The surface that this binder covered lay across a helical face of the target, a neighbouring strand and a loop near the end of the chain, mixing aromatic and aliphatic side chains with polar ones. The target was Leprecan-like 1 isoform 2 from Kyanoviridae, possibly a single domain of it, and the binder was a 65-residue miniprotein with three helices.

Target sequence: MLNEVYLTDNFLSDDICNWFMSFHQTMFPLYGSEFENRRIINLTELTHVLYNNNLPYDVTDYLKIVQANLTTEVRKYDPKAFPNYIHCTEWTAPIYQPIHTDFDEHVWTSILYLNDNFTGGNTIIEGEKIPPKKGGNTIIEGEKIPPKKGSVITFKGELKHGVEEVTEGNRYTISVWYKNHIGVNKYR

Starting binder: MTPKEEMEELMRQFEEAAKNPNGREELIELFYAFFFFAQLYPDDEDITDMFEEFSEQFDRAFDEN

Modelled complex:
């Protein structure tokens, strides 16, 4: 299990984290969508719009840090990893995410914390399912990964994971889902 | 795949998507892939030149056809 979950502290500086949160707050009304009480900006889809417009934010440099630097780290574990979706997401209390797995094509998932000044919201990553012990199902205690501003967790997409309830405040994250081929899914 | 080979594959996918009248979602996805890939190799003039050429072709294929 530990070889399937990686944690990097201080991946982003406080200034860059603050920039992404301000970007989310400013751009969500124009380019965001809401899903199950999460306020999502899809940075992948926004890239074309930002590239062709003179927007007030220097998104190119900041996207470089998330996309290129993080992918360089993930490729140390899987040389074929290529980001498929990138979301910048606000989670407003009360909110949780049930235990789930990601799509089959997503071989790695990275979650980058932009802040930690909220209550709750630990990322839960369950280990491999273990055959039942005597008298019932065996459940390996999930690892609780507390939020830490500027840190990133990266884990295999086959692992079940979720988010403990955020009971107060707003949780901001950037999530990246990686596939194992380049380009569009049709051309692998 | 070498970086150049990966860029050539992206260009192949773009050429196929540009022929498809229903290919607008694929063109957007390919733009992101090109943009991201160029950022992995910022000091590689071949890669950055290929991205710039792609960007011009993308604008023509996406907006005007």
């Amino acid at each position: 299990m530990l070889n399937e979950v990686y944690l990097t502290d201080n991946f982003l500086s406080d200034d860059i984290c603050n920039w992404f949160m301000s970007f989310h707050q400013t751009m969500f009304p124009l380019y965001g969508s809401e899903f199950e009480n999460r306020r999502i900006i899809n940075l992948t889809e926004l890239t074309h719009v930002l590239y062709n417009n003179n927007l007030p934010y220097d998104v190119t440099d900041y996207l470089k840090i998330v996309q290129a630097n993080l992918t360089t780290e993930v490729r140390k574990y899987d040389p074929k990893a290529f980001p498929n979706y990138i979301h910048c997401t606000e989670w407003t209390a009360p909110i949780y995410q049930p235990i789930h797995t990601d799509f089959d094509e997503h071989v790695w998932t990275s979650i980058l914390y932009l802040n930690d000044n909220f209550t709750g919201g630990n990322t839960i990553i369950e280990g491999e399912k273990i055959p039942p012990k005597k008298g019932g199902n065996t459940i390996i205690e999930g690892e609780k990964i507390p939020p830490k501003k500027g840190s990133v967790i990266t884990f295999k997409g086959e692992l079940k994971h979720g988010v403990e309830e955020v009971t107060e405040g707003n949780r901001y994250t950037i999530s990246v889902w990686y596939k194992n081929h380049i380009g569009v899914n049709k051309y692998r | 795949m070498t970086p150049k080979e990966e860029m050539e594959e992206l260009m192949r996918q773009f050429e196929e998507a540009a022929k498809n009248p229903n290919g607008r979602e694929e063109l957007i996805e390919l733009f992101y892939a090109f943009f991201f890939f160029a950022q992995l190799y910022p000091d590689d003039e071949d890669i950055t030149d290929m991205f710039e050429e792609f960007s011009e072709q993308f604008d023509r294929a996406f907006d005007e056809n």

No affinity experiment backed these outcomes; they and the structures were all predictions. Each candidate was made from the working design, the best sequence so far, and compared with it. The starting binder could not be placed reliably on the target, so its residues had no dependable contacts.

The first candidate combined p.Gln13Trp in helix 1 with p.Leu30Lys and p.Phe31Ile in helix 2. It came out behind in the prediction, and its placement remained uncertain. Trading leucine for a charged residue or removing a ring may have cost hydrophobic packing, but no substitution could be blamed individually.

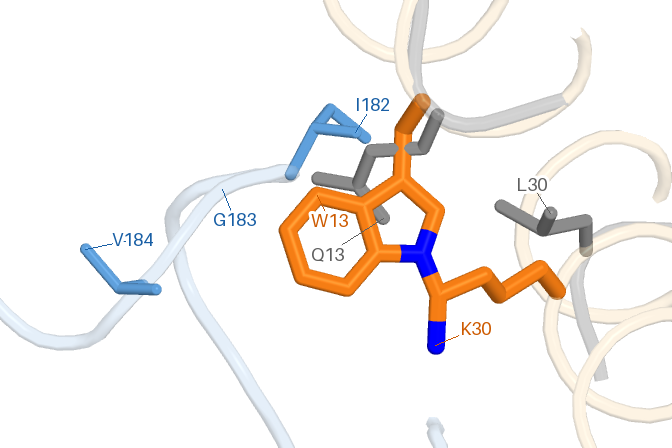
Binder substitutions p.Gln13Trp and p.Leu30Lys, with the old binder laid onto the new pose, showing old side chains in gray, new ones in orange and target Ile182, Gly183 and Val184 in blue. Throughout, dashed lines are the polar contacts of just the one model drawn; the text follows the consensus of the predictions, so the two can differ.

In helix 3, p.Ser55Phe replaced a small polar side chain with a large aromatic one. The candidate finished level with the starting binder and was not kept. It still had no settled position, suggesting that extra hydrophobic surface here was not enough to anchor it.

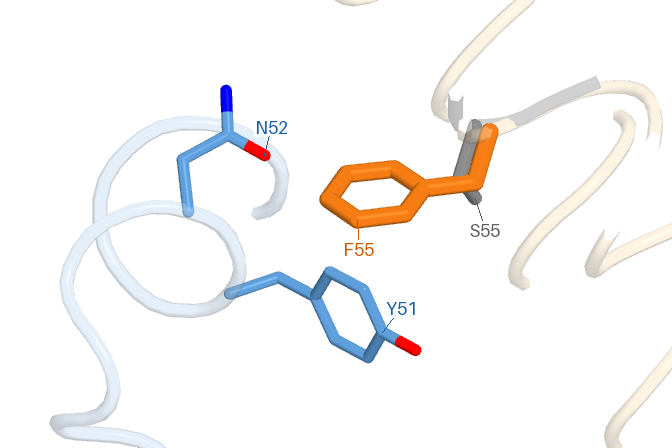
Binder substitution p.Ser55Phe with target Tyr51 and Asn52.

The next candidate joined p.Glu6Met in helix 1 to p.Phe35Gln and p.Phe36Gln in helix 2, turning adjacent rings into polar amides. The prediction put it behind. No trustworthy interface emerged to explain why.

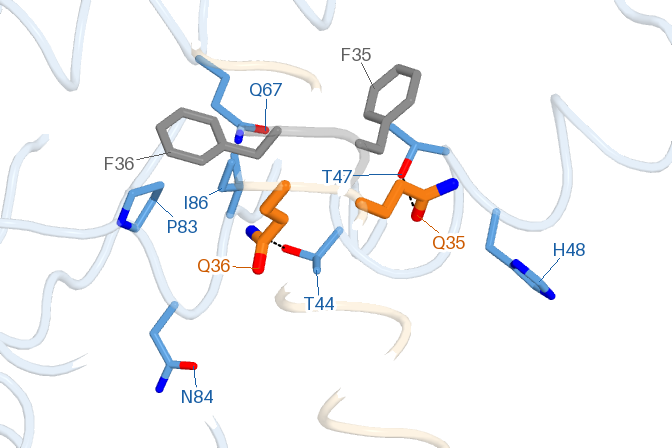
Binder substitutions p.Phe35Gln and p.Phe36Gln with target Thr44, Thr47, Gln67 and Pro83.

Another combination placed p.Glu6Arg in helix 1 and p.Glu29Tyr and p.Leu40Lys in helix 2. This also fell behind, without a clear docking position. All three substitutions made the binder less negative, although nothing showed that charge was the cause.

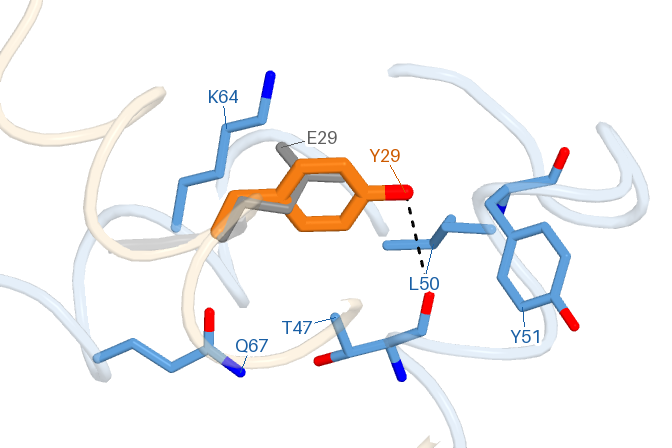
Binder substitution p.Glu29Tyr, with the old binder laid onto the new pose, and target Thr47, Tyr51, Lys64 and Gln67.

The substitution p.Glu29Tyr returned alongside p.Gln13Phe in helix 1 and p.Phe37Met in helix 2. The candidate came out behind, leaving the starting sequence as the working design. Its placement was again unreliable, and tyrosine at position 29, never tested alone, could not be singled out.

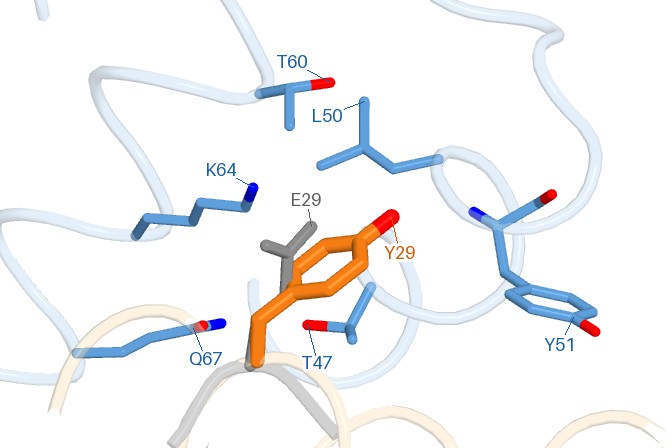
Binder substitution p.Glu29Tyr, with the old binder laid onto the new pose, and target Leu50, Tyr51, Thr60 and Lys64.

Three substitutions then fell along one face of helix 2: p.Ile28Tyr, p.Tyr32Phe and p.Phe36Ser. This candidate came out ahead in the prediction and became the working design, now with a well-defined interface. Binder Tyr28 rested against target His48, and binder Ser36 against target Phe82. Binder Phe32 settled among target Thr44, Thr47, Gln67, Pro83, Asn84 and Ile86. Losing the hydroxyl may have made that ring easier to bury, while the smaller residue at 36 may have let the helix approach. The gain, however, belonged to the three together.

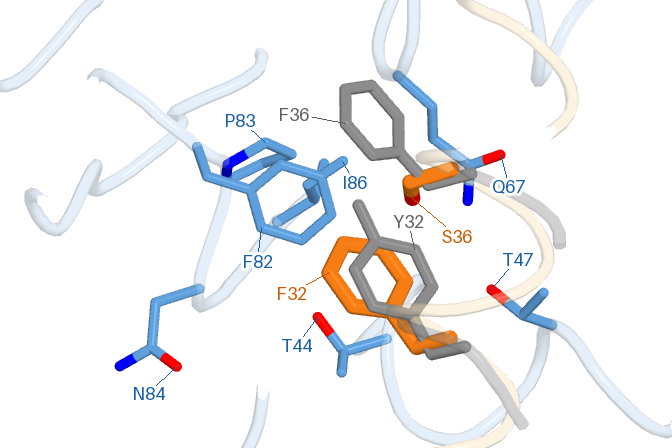
Binder substitutions p.Tyr32Phe and p.Phe36Ser with target Thr44, Gln67, Phe82, Pro83 and Ile86.

On the same helix, p.Phe31Ala and p.Phe35Leu removed rings that both touched target Thr47 and Tyr51, the first also reaching His48 and the second Gln67. The pair came out behind, and the binder lost its defined position. Smaller aliphatic side chains probably covered this helical face less well, though either change could have been responsible.

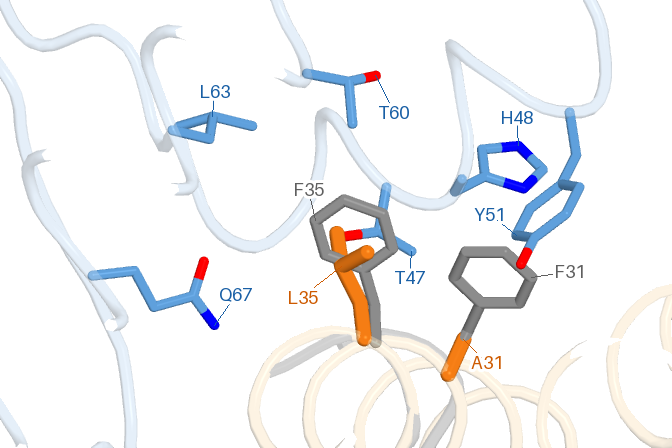
Binder substitutions p.Phe31Ala and p.Phe35Leu with target Thr47, His48, Tyr51 and Gln67.

In helix 1, p.Leu10Ile altered a residue that lay against target Ile182. The prediction placed this candidate behind, with no dependable docking. Isoleucine matches leucine in size but branches nearer the backbone, which may have disturbed the helix or its packing.

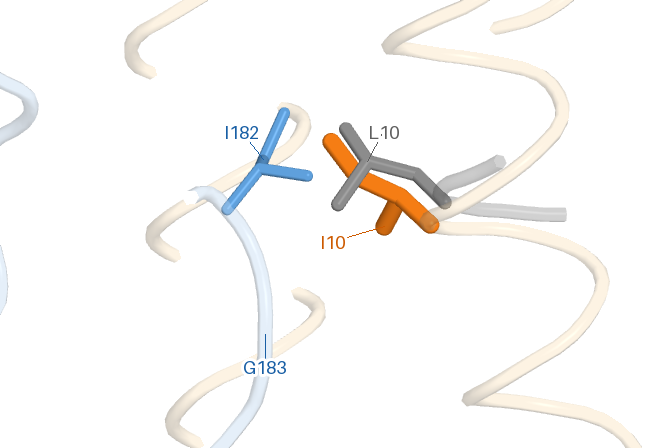
Binder substitution p.Leu10Ile with target Ile182 and Gly183.

With p.Phe51Tyr, a hydroxyl was added to a helix 3 ring that touched the target's Tyr51. It too came out behind, and the interface became uncertain. One plausible reason was that the hydroxyl entered a nonpolar space without a hydrogen-bond partner.

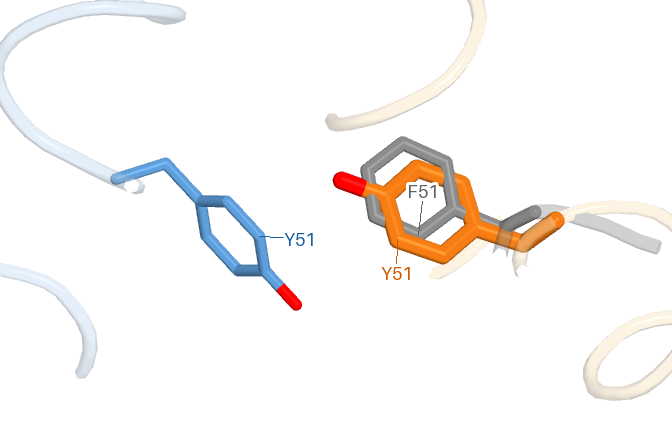
Binder substitution p.Phe51Tyr with target Tyr51.

The following candidate paired p.Phe37Tyr in helix 2 with p.Asp59Tyr in helix 3. Binder Phe37 had touched target Phe82, and binder Asp59 had hydrogen-bonded to target His48. The pair moved ahead in the prediction and was carried forward. Binder Tyr37 kept the Phe82 contact, while binder Tyr59 bonded to the backbone of target His48 and lay against Asn52. That longer reach may have helped, but neither substitution was tested alone.

Contacts also shifted elsewhere. Binder Leu10 moved from target Ile182 to Gly183, binder Gln13 left Gly183, and binder Arg12 lost its hydrogen bond to the backbone of target Tyr187. Target Glu45 gained packing from binder Tyr28, but also a nearby like charge from binder Glu25.

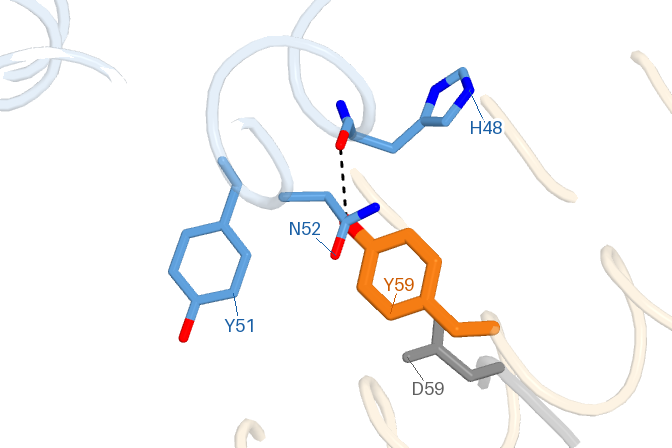
Binder substitution p.Asp59Tyr with target His48, Tyr51 and Asn52.

Next, p.Glu29Asp shortened a helix 2 side chain that had touched and hydrogen-bonded to target Tyr85. The result was about even, and glutamate stayed. The aspartate met target Val184 and formed a salt bridge with Arg188, which also paired with binder Glu25. These gains apparently only offset the loss at Tyr85, a reminder that new salt bridges need not improve a design.

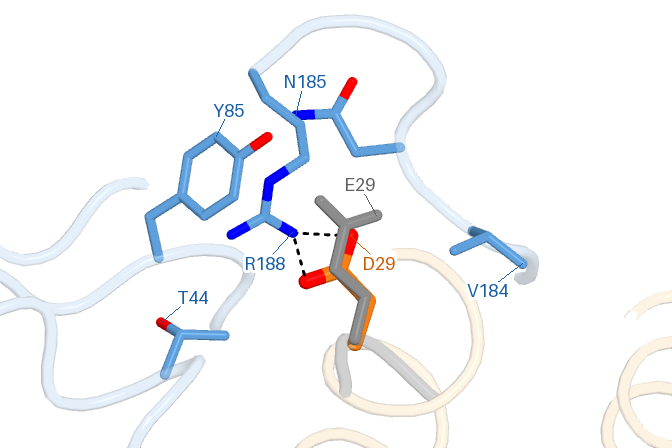
Binder substitution p.Glu29Asp with target Tyr85, Val184 and Arg188.

The substitution p.Phe35His changed the helix 2 ring lying against target Thr47, Tyr51 and Gln67. It came out ahead and joined the working design. Histidine preserved the packing against Thr47 and Tyr51 while hydrogen-bonding to Gln67, so a polar ring seemed to suit this partly polar patch. Other contacts may have contributed: binder Ala33 reached target Phe82, binder Gln39 bonded to the backbone of target Thr60, and binder Glu52 bonded to target Tyr51.

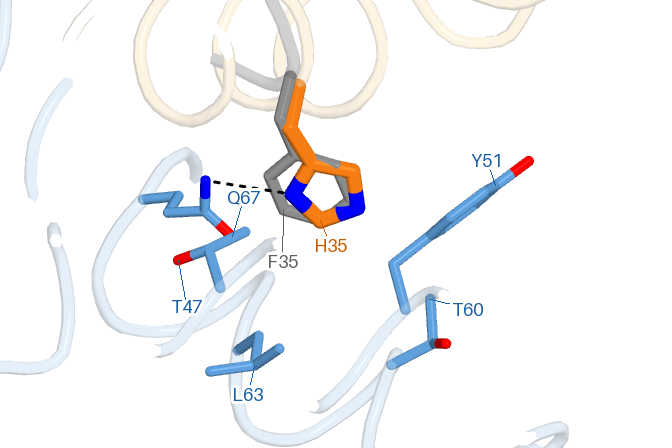
Binder substitution p.Phe35His with target Thr47, Tyr51, Thr60 and Gln67.

Earlier in helix 2, p.Tyr28Arg replaced the ring resting on target Glu45 and His48. The prediction hardly distinguished the two designs, and tyrosine was retained. Arginine touched the same residues, suggesting that its long side chain could supply similar packing, with no evident benefit from its charge.

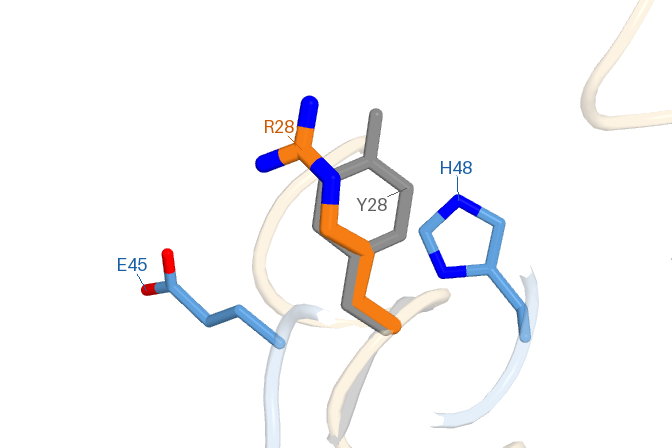
Binder substitution p.Tyr28Arg with target Glu45 and His48.

A further candidate combined p.Ser36Leu, p.Phe51Arg and p.Tyr59Trp. In the working design, binder Ser36 hydrogen-bonded to target Gln67 and touched Phe82, while binder Phe51 met target Tyr51. Binder Tyr59 bonded to the backbone of target His48 and lay against Tyr51 and Asn52. The candidate came out far behind and could no longer be placed reliably. Leucine may have crowded a tight spot, arginine may have put charge into aromatic packing, and tryptophan lacked the tyrosine hydroxyl, but their effects could not be separated.

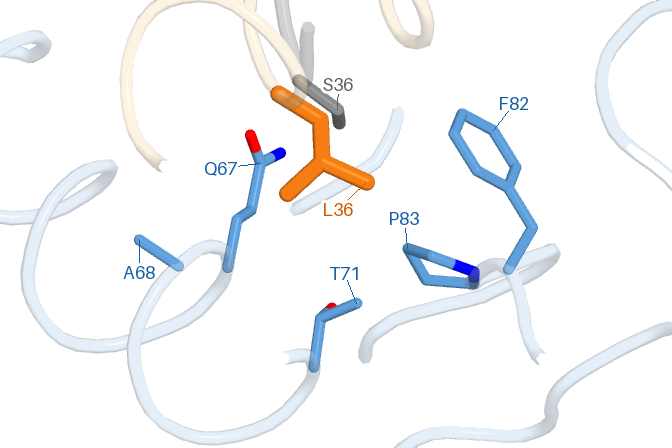
Binder substitution p.Ser36Leu with target Gln67, Ala68, Thr71, Phe82 and Pro83.

In helix 3, p.Glu52Gln removed the charge from a residue hydrogen-bonded to target Tyr51. It ran level with the working design and was not adopted. Glutamine kept the bond, which implied that a neutral partner served about as well.

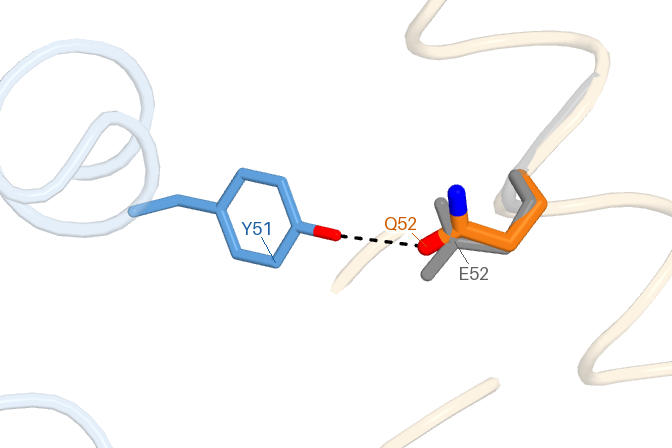
Binder substitution p.Glu52Gln with target Tyr51.

The best design overall carried p.Ile28Tyr, p.Tyr32Phe, p.Phe35His, p.Phe36Ser, p.Phe37Tyr and p.Asp59Tyr. It came out far ahead of the start in the prediction, with a confidently modelled interface.

Final binder: MTPKEEMEELMRQFEEAAKNPNGREELYELFFAFHSYAQLYPDDEDITDMFEEFSEQFYRAFDEN

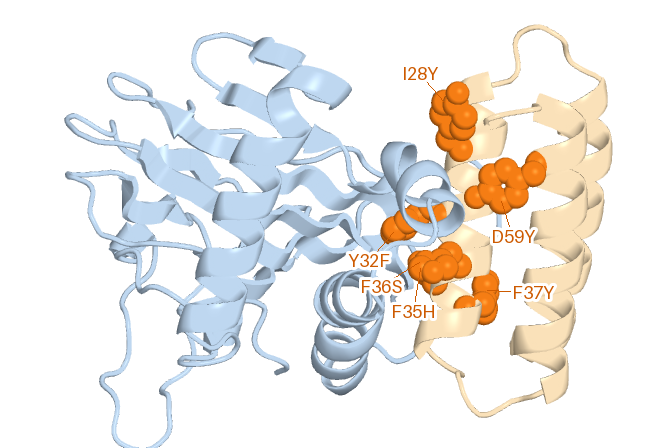
The whole final complex, with the target pale blue, the binder pale orange and side chains that differ from the start as orange spheres.

The predictions favored an interface centred on binder helix 2. There, Phe32 sat between the target's helices and strand, Phe31 covered target Thr47, His48 and Tyr51, and a polar ring at 35 and a small serine at 36 both hydrogen-bonded to target Gln67. Binder Ala33, Tyr37 and Leu40 gathered around target Phe82. On the flanks, the favored design kept leucine at 10 against the target's terminal loop, phenylalanine at 51 against target Tyr51, and tyrosine at 59 reaching the backbone of target His48. Of the adopted residues, only His35 showed its benefit in isolation.

Binder position 28 accepted tyrosine or arginine, 29 either acidic residue, and 52 glutamate or glutamine. The predictions argued against isoleucine at 10, tyrosine at 51, removing the rings at 31 and 35 together, and combining a bulkier residue at 36 with arginine at 51 and tryptophan at 59.